Side-chain swaps in an antibody Fv against a DUF2017 family protein

The target is a DUF2017 family protein from Gryllotalpicola: MARIKTTRDGRVSAEFDTVERDMLAQLTNELIDLLTQTDAGPDVAADPSLPRDPALERLLPDAYRDDAESAAEFRRFTEDDLVALKTGNALALARAAAASGAIVLEESEVLPWLRTITDLRLALATRLGIETDDDEGSDAPELASAKAAYWWLGELQERLIRAL

The starting Fv, with VH and VL each numbered sequentially, is: VH: QVQLVQSGAEVKKPGASVKVSCKASGYTFTRNVMHWVRQAPGQGLEWMGYIEPEDGETKYNEKFRGKATMTSDTSASTAYMELSSLRSDDTAVYYCARAGFTPFDFDYWGQGTTVTVSS VL: DIVMTQSPSTLSASVGDRVTITCKASQDKPVLSAWYQQKPGKAPKLLISDSSELQSGVPSRFSGSGSGTEFTLTISSLQPDDFATYFCQQIRREIYTFGQGTKLEIK

Here is the predicted structure of the unmutated complex.
């Protein structure tokens, strides 16, 4: 488990082992690809009527979908800004995955990590079928590592919050 | 479906104690932190503390240290909060609330238990 | 300790109105915030987490914004179901703090 501590001056120290770094690098790369629609065709981002990845729907809620004109206009503006924000947060955590040794963060620098962890858990929850509170997710053997990552990220998130 | 079902209303005299229960169902009880929140009549919400059912770890709002004792029974999927040395200003509705997907907010709440302290 | 101050304490509005409720924390350090709706005799319901993240099943007319110490909840076009009391909440150093509440009433 990652070593998370509050330093004497109120900052947060985090240290990950090699397995944890590899997992974070893979997960953050997959999240960034999802958010930027790297695997989507060029027309998907321009056409709000086309179905998109269910994980993306959970990450980028359509708050204005009830009114097609209003929802489309608001979603395009807010969605572009939200994608940029989530991508920037994910890159901050990805840089941690590239570091060896302890990383010392100011309190404000922990927030991008917490928000990326939430985004990763939303994406994993969708893949695992965790959509209701009585759903513990798929027990399919091919999803075992995703399920382990989901719970590990929850533990990491809780430790980071407690260190703030 | 996640449900938190609390014990029924209580009427107590000053100096007595009361133990409120919160039975959880629809999820693995030990995987989520359980919080307690009070609401005095006509007033807002006030966080009291939490218990981690997995290891029994607790954290109390300083205001309630020594007043409230939080415990759990993992075999019964039930969290408990005991209030001691009751006074009239302990009259309130007491809620249990689960820390959910994002562990810094409360996604499911019990229906509330009214505790009335009167002479 | 963080004190959360909501304004206004009571708000009278009509169906169809746009309303804004503001929550300000007493400290200028980064905080995490959430918004809850409570109807009389009912437990609170989580609407928004982490300042702006709408919960599943919450109508799109609700939105949250803000950062640092000041956060807002906006209802773009009030519906009859929205008349309730609203609470903001923050967490810092494992301490959870609620605002005093804003009662939204029919004008």
């Amino acid at each position: 488990m990652a070593r998370i501590k509050t330093t004497r001056d109120g900052r947060v120290s985090a240290e990950f082992d090699t397995v944890e770094r590899d997992m974070l690098a893979q997960l953050t790369n997959e999240l960034i690809d999802l958010l930027t629609q790297t695997d989507a065709g060029p027309d998907v981002a321009a056409d709000p009527s086309l179905p998109r990845d269910p994980a993306l729907e959970r990450l980028l809620p359509d708050a204005y979908r009830d009114d097609a004109e209003s929802a489309a206009e608001f979603r395009r503006f807010t969605e572009d800004d939200l994608v940029a924000l989530k991508t920037g947060n994910a890159l901050a955590l990805a840089r941690a995955a590239a570091a060896s040794g302890a990383i010392v963060l100011e309190e404000s620098e922990v927030l991008p990590w917490l928000r990326t962890i939430t985004d990763l858990r939303l994406a994993l929850a969708t893949r695992l079928g965790i959509e209701t509170d009585d759903d513990e997710g798929s027990d399919a053997p091919e999803l075992a590592s995703a399920k382990a990552a989901y719970w590990w990220l929850g533990e990491l998130q809780e430790r980071l919050i407690r260190a703030l | 479906q996640v449900q938190l079902v609390q014990s029924g209303a209580e009427v107590k005299k000053p100096g007595a104690s009361v133990k409120v229960s919160c039975k959880a169902s629809g999820y693995t009880f030990t995987r989520n932190v359980m919080h307690w929140v009070r609401q005095a009549p006509g007033q807002g919400l006030e966080w009291m503390g939490y218990i981690e059912p997995e290891d029994g770890e607790t954290k109390y709002n300083e205001k309630f240290r020594g007043k409230a004792t939080m415990t759990s029974d993992t075999s019964a999927s039930t969290a408990y909060m005991e209030l001691s040395s009751l006074r009239s200003d302990d009259t309130a509705v007491y809620y249990c609330a689960r820390a959910g997907f994002t562990p810094f907010d409360f996604d499911y709440w019990g229906q509330g238990t009214t505790v009335t302290v009167s002479s | 300790d963080i004190v959360m101050t909501q304004s206004p304490s009571t708000l009278s509005a009509s169906v169809g109105d746009r309303v804004t409720i503001t929550c300000k924390a007493s400290q200028d350090k980064p905080v995490l915030s959430a918004w809850y709706q409570q109807k009389p005799g009912k437990a609170p319901k989580l609407l928004i987490s982490d300042s702006s993240e709408l919960q599943s099943g919450v109508p799109s007319r609700f939105s949250g914004s803000g950062s640092g110490t000041e956060f807002t909840l906006t209802i773009s076009s009030l519906q009859p179901d929205d008349f309730a009391t609203y609470f903001c909440q923050q967490i810092r150093r494992e301490i959870y703090t609620f605002g005093q509440g804003t009662k939204l009433e029919i004008k």

Every structure and binding outcome here comes from computation, not experiment.

What does VL D50Y, in CDR-L2, do to the starting design? It is predicted to strengthen binding. The aspartate forms a salt bridge with target R115. The tyrosine instead lies against the target's helical residues L111, L114, R115 and T118, with hydrogen bonds that reach T118 and Q157. The broader contact plausibly outweighs the lost charge pair. This variant becomes the reference, the best design so far, on which later swaps are made and judged.

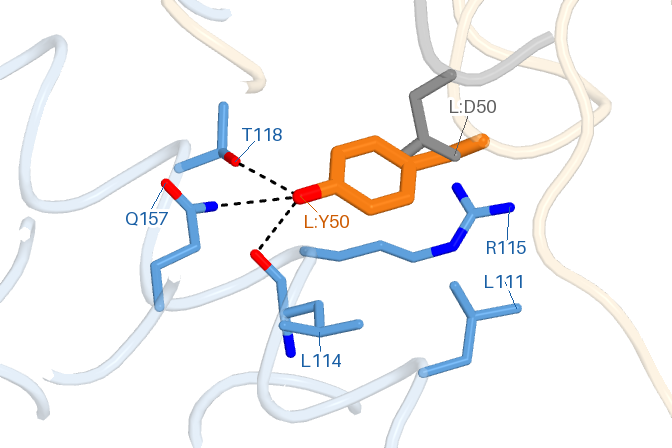
VL D50Y beside target L111, L114, R115, T118 and Q157, with the old side chain gray, the new one orange and target residues blue. Here and below, any dashes link polar atoms that lie close in one sampled model; only those that persist from model to model count as bonds in the text.

How about VL K29R in CDR-L1 with VL R93M in CDR-L3? The pair comes out behind in the prediction. In the reference, VL K29 touches target E107, while VL R93 pairs with that glutamate and hydrogen-bonds to the target's terminal L164. Methionine lacks the charge for this acidic spot, but the variant cannot be placed reliably, and neither swap can be singled out.

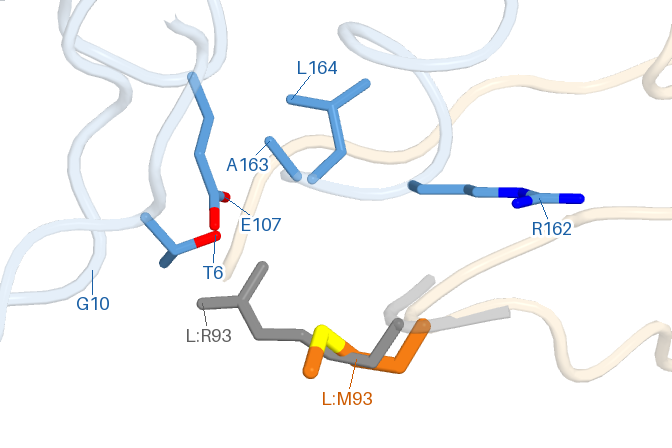
VL R93M near target G10, E107, A163 and L164.

What follows from VH Y27D in CDR-H1 plus VL L54V in CDR-L2? Predicted binding is about the same, so the reference stays. VH 27 goes from grazing target D135 to putting a like charge beside it. The VL valine keeps the leucine's contacts with target Y64 and adds A63. Either both changes are minor or they offset each other.

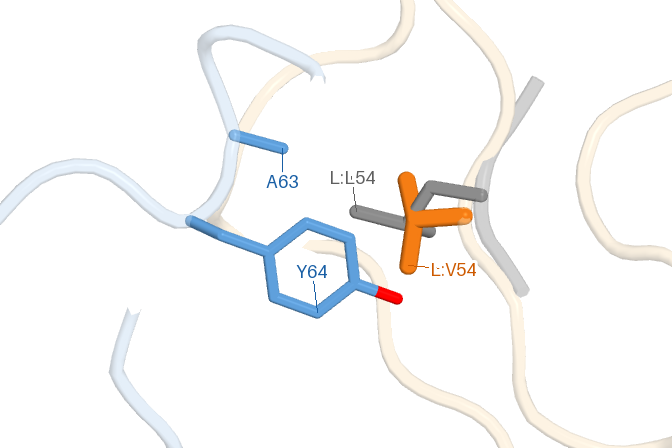
VL L54V next to target A63 and Y64.

What if VL Y50G is combined with VL E94R in CDR-L3? This is predicted to weaken binding sharply, and no dependable complex emerges. Glycine removes the ring lying along the target helix, and arginine puts a positive charge where VL E94 pairs with target R162. Either could account for the drop.

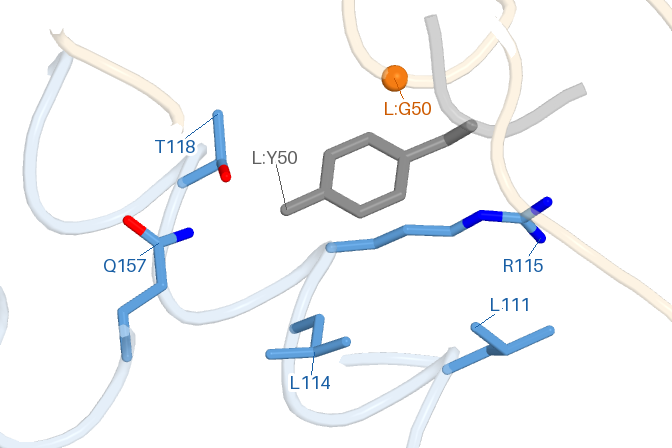
VL Y50G with target L111, L114, R115, T118 and Q157.

Where do VH T28R in CDR-H1 and VH F101V in CDR-H3 leave the design? They leave it level in the prediction and are not kept. The arginine touches target D135 and E136 but gives up the threonine's hydrogen bonding to D135. The valine still meets target T118, R121 and L122, though it falls short of A125 and Y150, which the phenylalanine reaches.

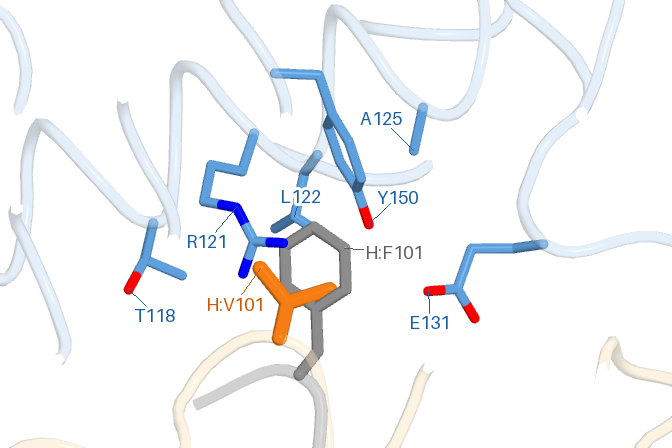
VH F101V among target T118, R121, L122, A125 and Y150.

What happens with the neighboring CDR-H3 swaps VH T102G and VH P103R? The variant comes out ahead in the prediction and becomes the reference. Before, the threonine rests on target T118 and the proline on Q157 and I161. Now the Fv sits differently: the glycine makes a backbone hydrogen bond with target E158, and the arginine only brushes D133 and I161. VH F101 trades target L122 and Y150 for W151 and G154, and VH R98 gains a salt bridge to target D134. A more flexible loop may allow this seating, but the credit belongs to the pair.

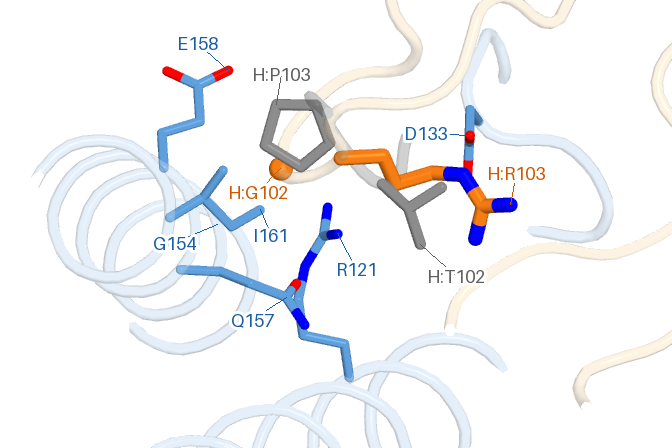
VH T102G and P103R near target D133, Q157, E158 and I161, with the old binder overlaid on the new pose.

Does VH G26W, in CDR-H1, make a difference? The prediction is essentially unchanged, as is the reference. The glycine only skims target D134, and the tryptophan finds no lasting partner, so its bulk seems to go unused. A salt bridge from VH R103 to target D133 appears without improving the outcome.

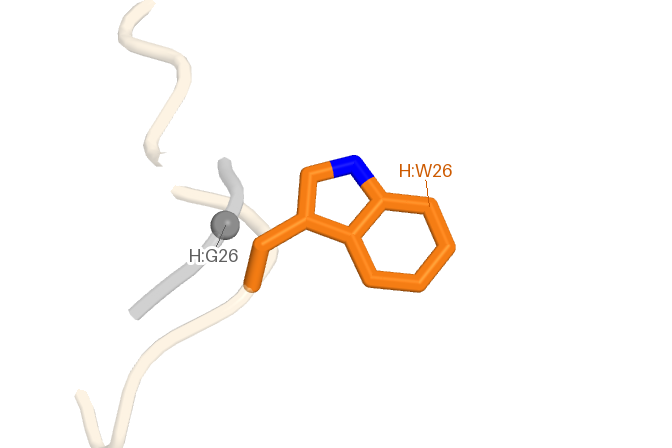
VH G26W, with no target residue near enough to draw.

What about VL S33L in CDR-L1 together with VL Y50D? The combination is predicted to strengthen binding, and both swaps enter the reference. VL 50 gives up the tyrosine's contacts with target L114 and Q157 and regains its salt bridge to R115. Neither serine nor leucine at VL 33 holds a steady contact with the target, so any effect there is probably indirect. The tyrosine has already lost target L111 and T118 in the shifted arrangement, which may make it easier to replace, but the two swaps cannot be separated.

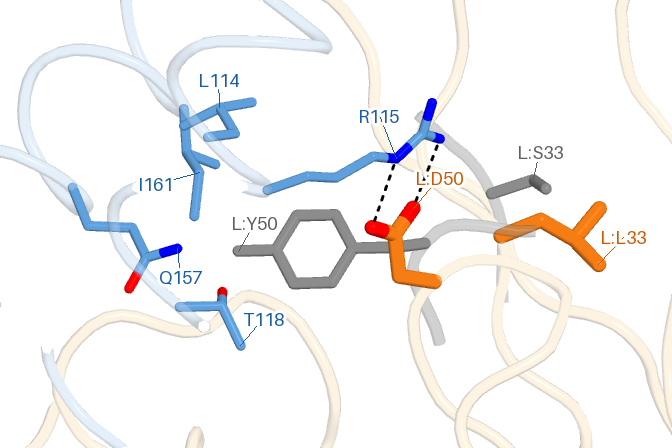
VL Y50D and S33L with target L114, R115, T118, Q157 and I161.

How does VH E52D in CDR-H2 fare alongside VL E94W? The prediction puts this variant behind. The shorter acid keeps its salt bridge to target R162, which VH E57 now joins. VL E94 lies against that same arginine, whereas tryptophan makes only glancing contact with it and target L164. A large ring may fit poorly here, though this variant alone cannot assign the loss.

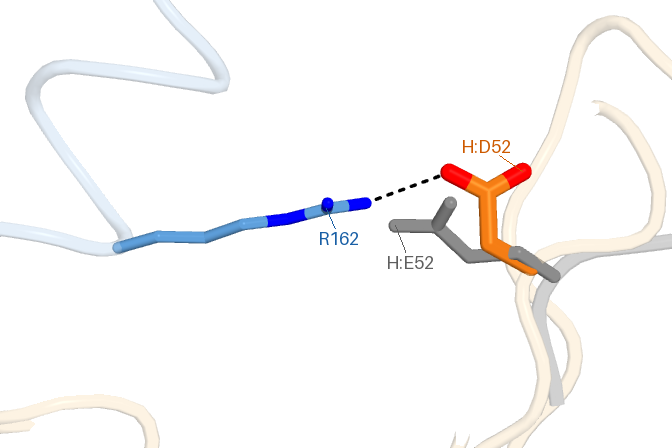
VH E52D beside target R162.

What comes of VH G100L in CDR-H3 with VL R93Q? Binding is predicted to weaken greatly, and the model cannot settle on a placement. VH G100 sits close to target D133 and E158, where leucine may not fit. Glutamine cannot reproduce the salt bridge from VL R93 to target E107, and it may also miss the arginine's hydrogen bonds to the backbone of G10, A163 and L164. Either swap could be responsible.

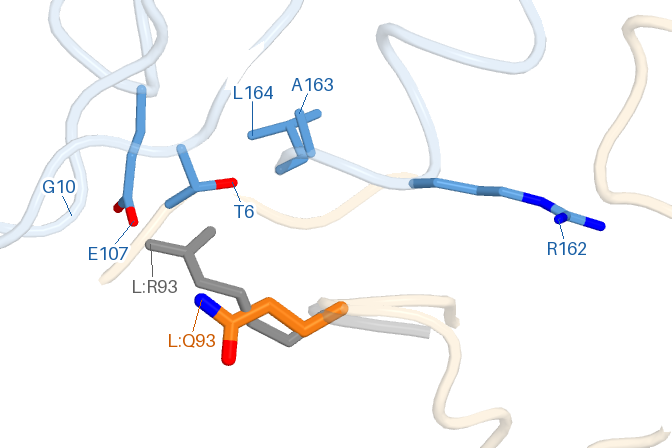
VL R93Q near target G10, E107, A163 and L164.

And VH E52D on its own? It ties with the reference in the prediction and is not carried forward. Aspartate loses the glutamate's packing against target R162 but preserves the charge pair, and VH E57 again joins in. This points to VL E94W as the likely cause of the earlier pair's loss.

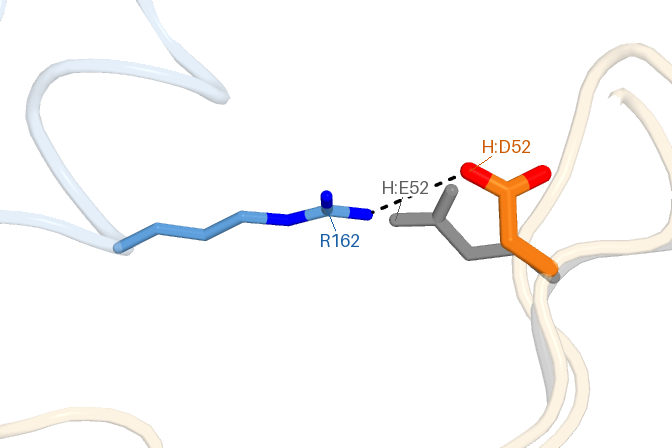
VH E52D as a single swap, with target R162.

What does VH R98F do at the base of CDR-H3? It is predicted to weaken binding. The arginine pairs with D134 in an acidic target loop, while phenylalanine makes no stable contact with the target. VH F104 picks up target I161, but that apparently does not repay the missing salt bridge.

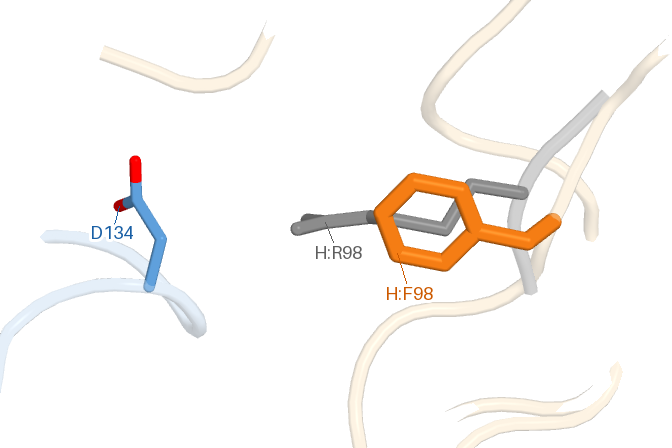
VH R98F beside target D134.

How does the same loop respond to VH G102V? The variant comes out far behind in the prediction, with no trustworthy bound structure. The glycine lies close enough to the target helix for a backbone hydrogen bond with E158. A branched side chain probably crowds that approach or disfavors the loop shape it requires.

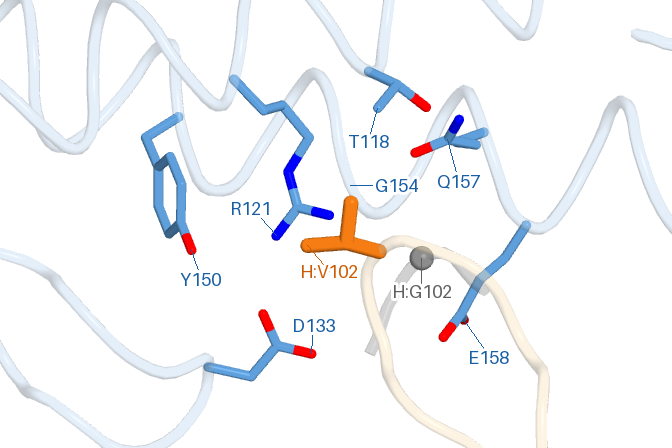
VH G102V overlaid on the reference pose, near target R121, G154, Q157 and E158.

What if VH E52D is paired with VL R92Y in CDR-L3? Predicted binding holds steady, and the reference stands. The aspartate again keeps the salt bridge to target R162. The tyrosine replaces the arginine's salt bridge to target E107 with a hydrogen bond and packing, which seems a fair exchange.

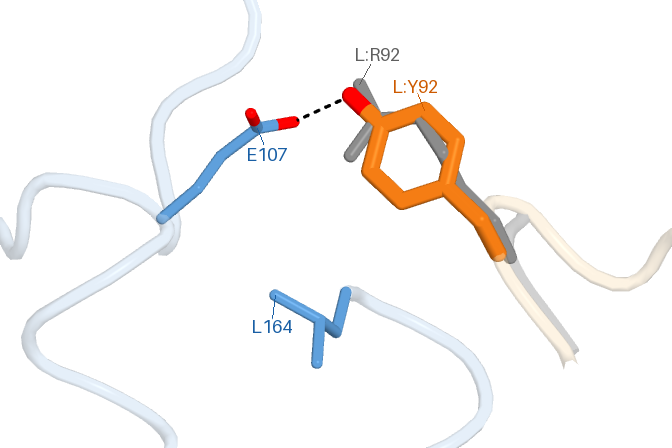
VL R92Y with target E107 and L164.

What is the effect of VL E94Y alone? It comes out behind in the prediction. Where glutamate simply rests against target R162, tyrosine adds a backbone hydrogen bond and touches A163. However, the Fv shifts: VH F101 loses its hydrogen bond to target R121 and its contact with E158, and VH E54 nears the like-charged target E155. These distant costs may exceed the local gain.

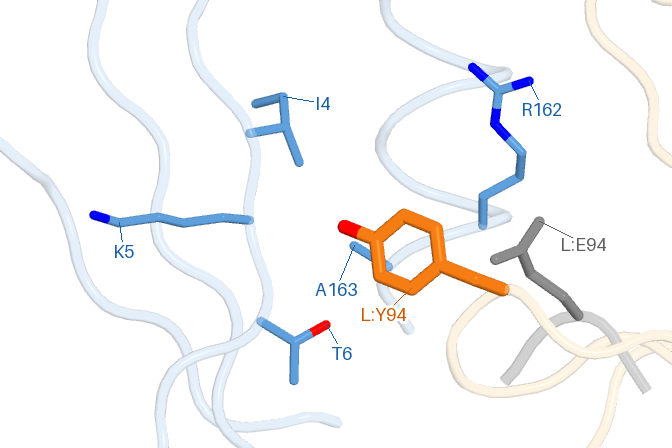
VL E94Y near target T6, R162 and A163.

The best design overall carries VH T102G, VH P103R and VL S33L, with VL 50 back at its starting aspartate. It comes out far ahead of the start in the prediction, with a confidently modelled interface: VH: QVQLVQSGAEVKKPGASVKVSCKASGYTFTRNVMHWVRQAPGQGLEWMGYIEPEDGETKYNEKFRGKATMTSDTSASTAYMELSSLRSDDTAVYYCARAGFGRFDFDYWGQGTTVTVSS VL: DIVMTQSPSTLSASVGDRVTITCKASQDKPVLLAWYQQKPGKAPKLLISDSSELQSGVPSRFSGSGSGTEFTLTISSLQPDDFATYFCQQIRREIYTFGQGTKLEIK

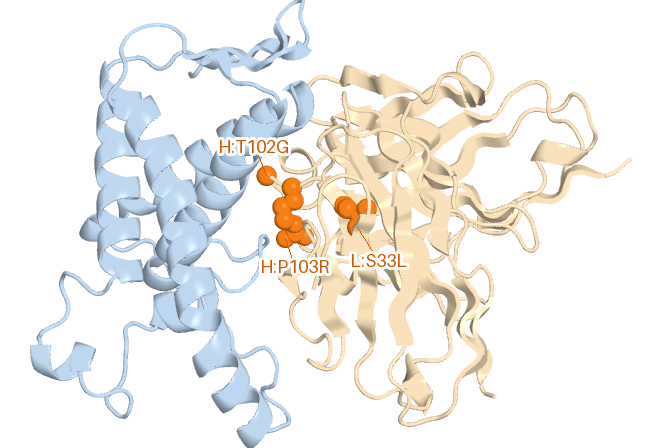
The whole final complex, with the target pale blue, the binder pale orange and side chains that differ from the start as orange spheres.

The predictions favor a binder whose CDR-H3 lies close against the target's helices. That means glycine at VH 102 beside target E158, and possibly at VH 100 too. VH F101 spreads over target R121, W151, G154, E155 and E158, although valine is tolerated in a paired swap before the Fv shifts. VL P30 and L32 add nonpolar contact with target L111, L114 and I161.

Around this center, the predictions favor complementary charges: VH R31, R98 and R103 for target E136, D134 and D133 respectively, either acid at VH 52 for target R162, and VL R93 for target E107 and the nearby chain end. VL 92 accepts arginine or tyrosine. The choice at VL 50 depends on context, with tyrosine favored in the starting design and aspartate, together with VL L33, in the later one. The things to avoid are valine at VH 102, large aromatics at VL 94, and loss of the positive charge at VH 98 or, less certainly, VL 93.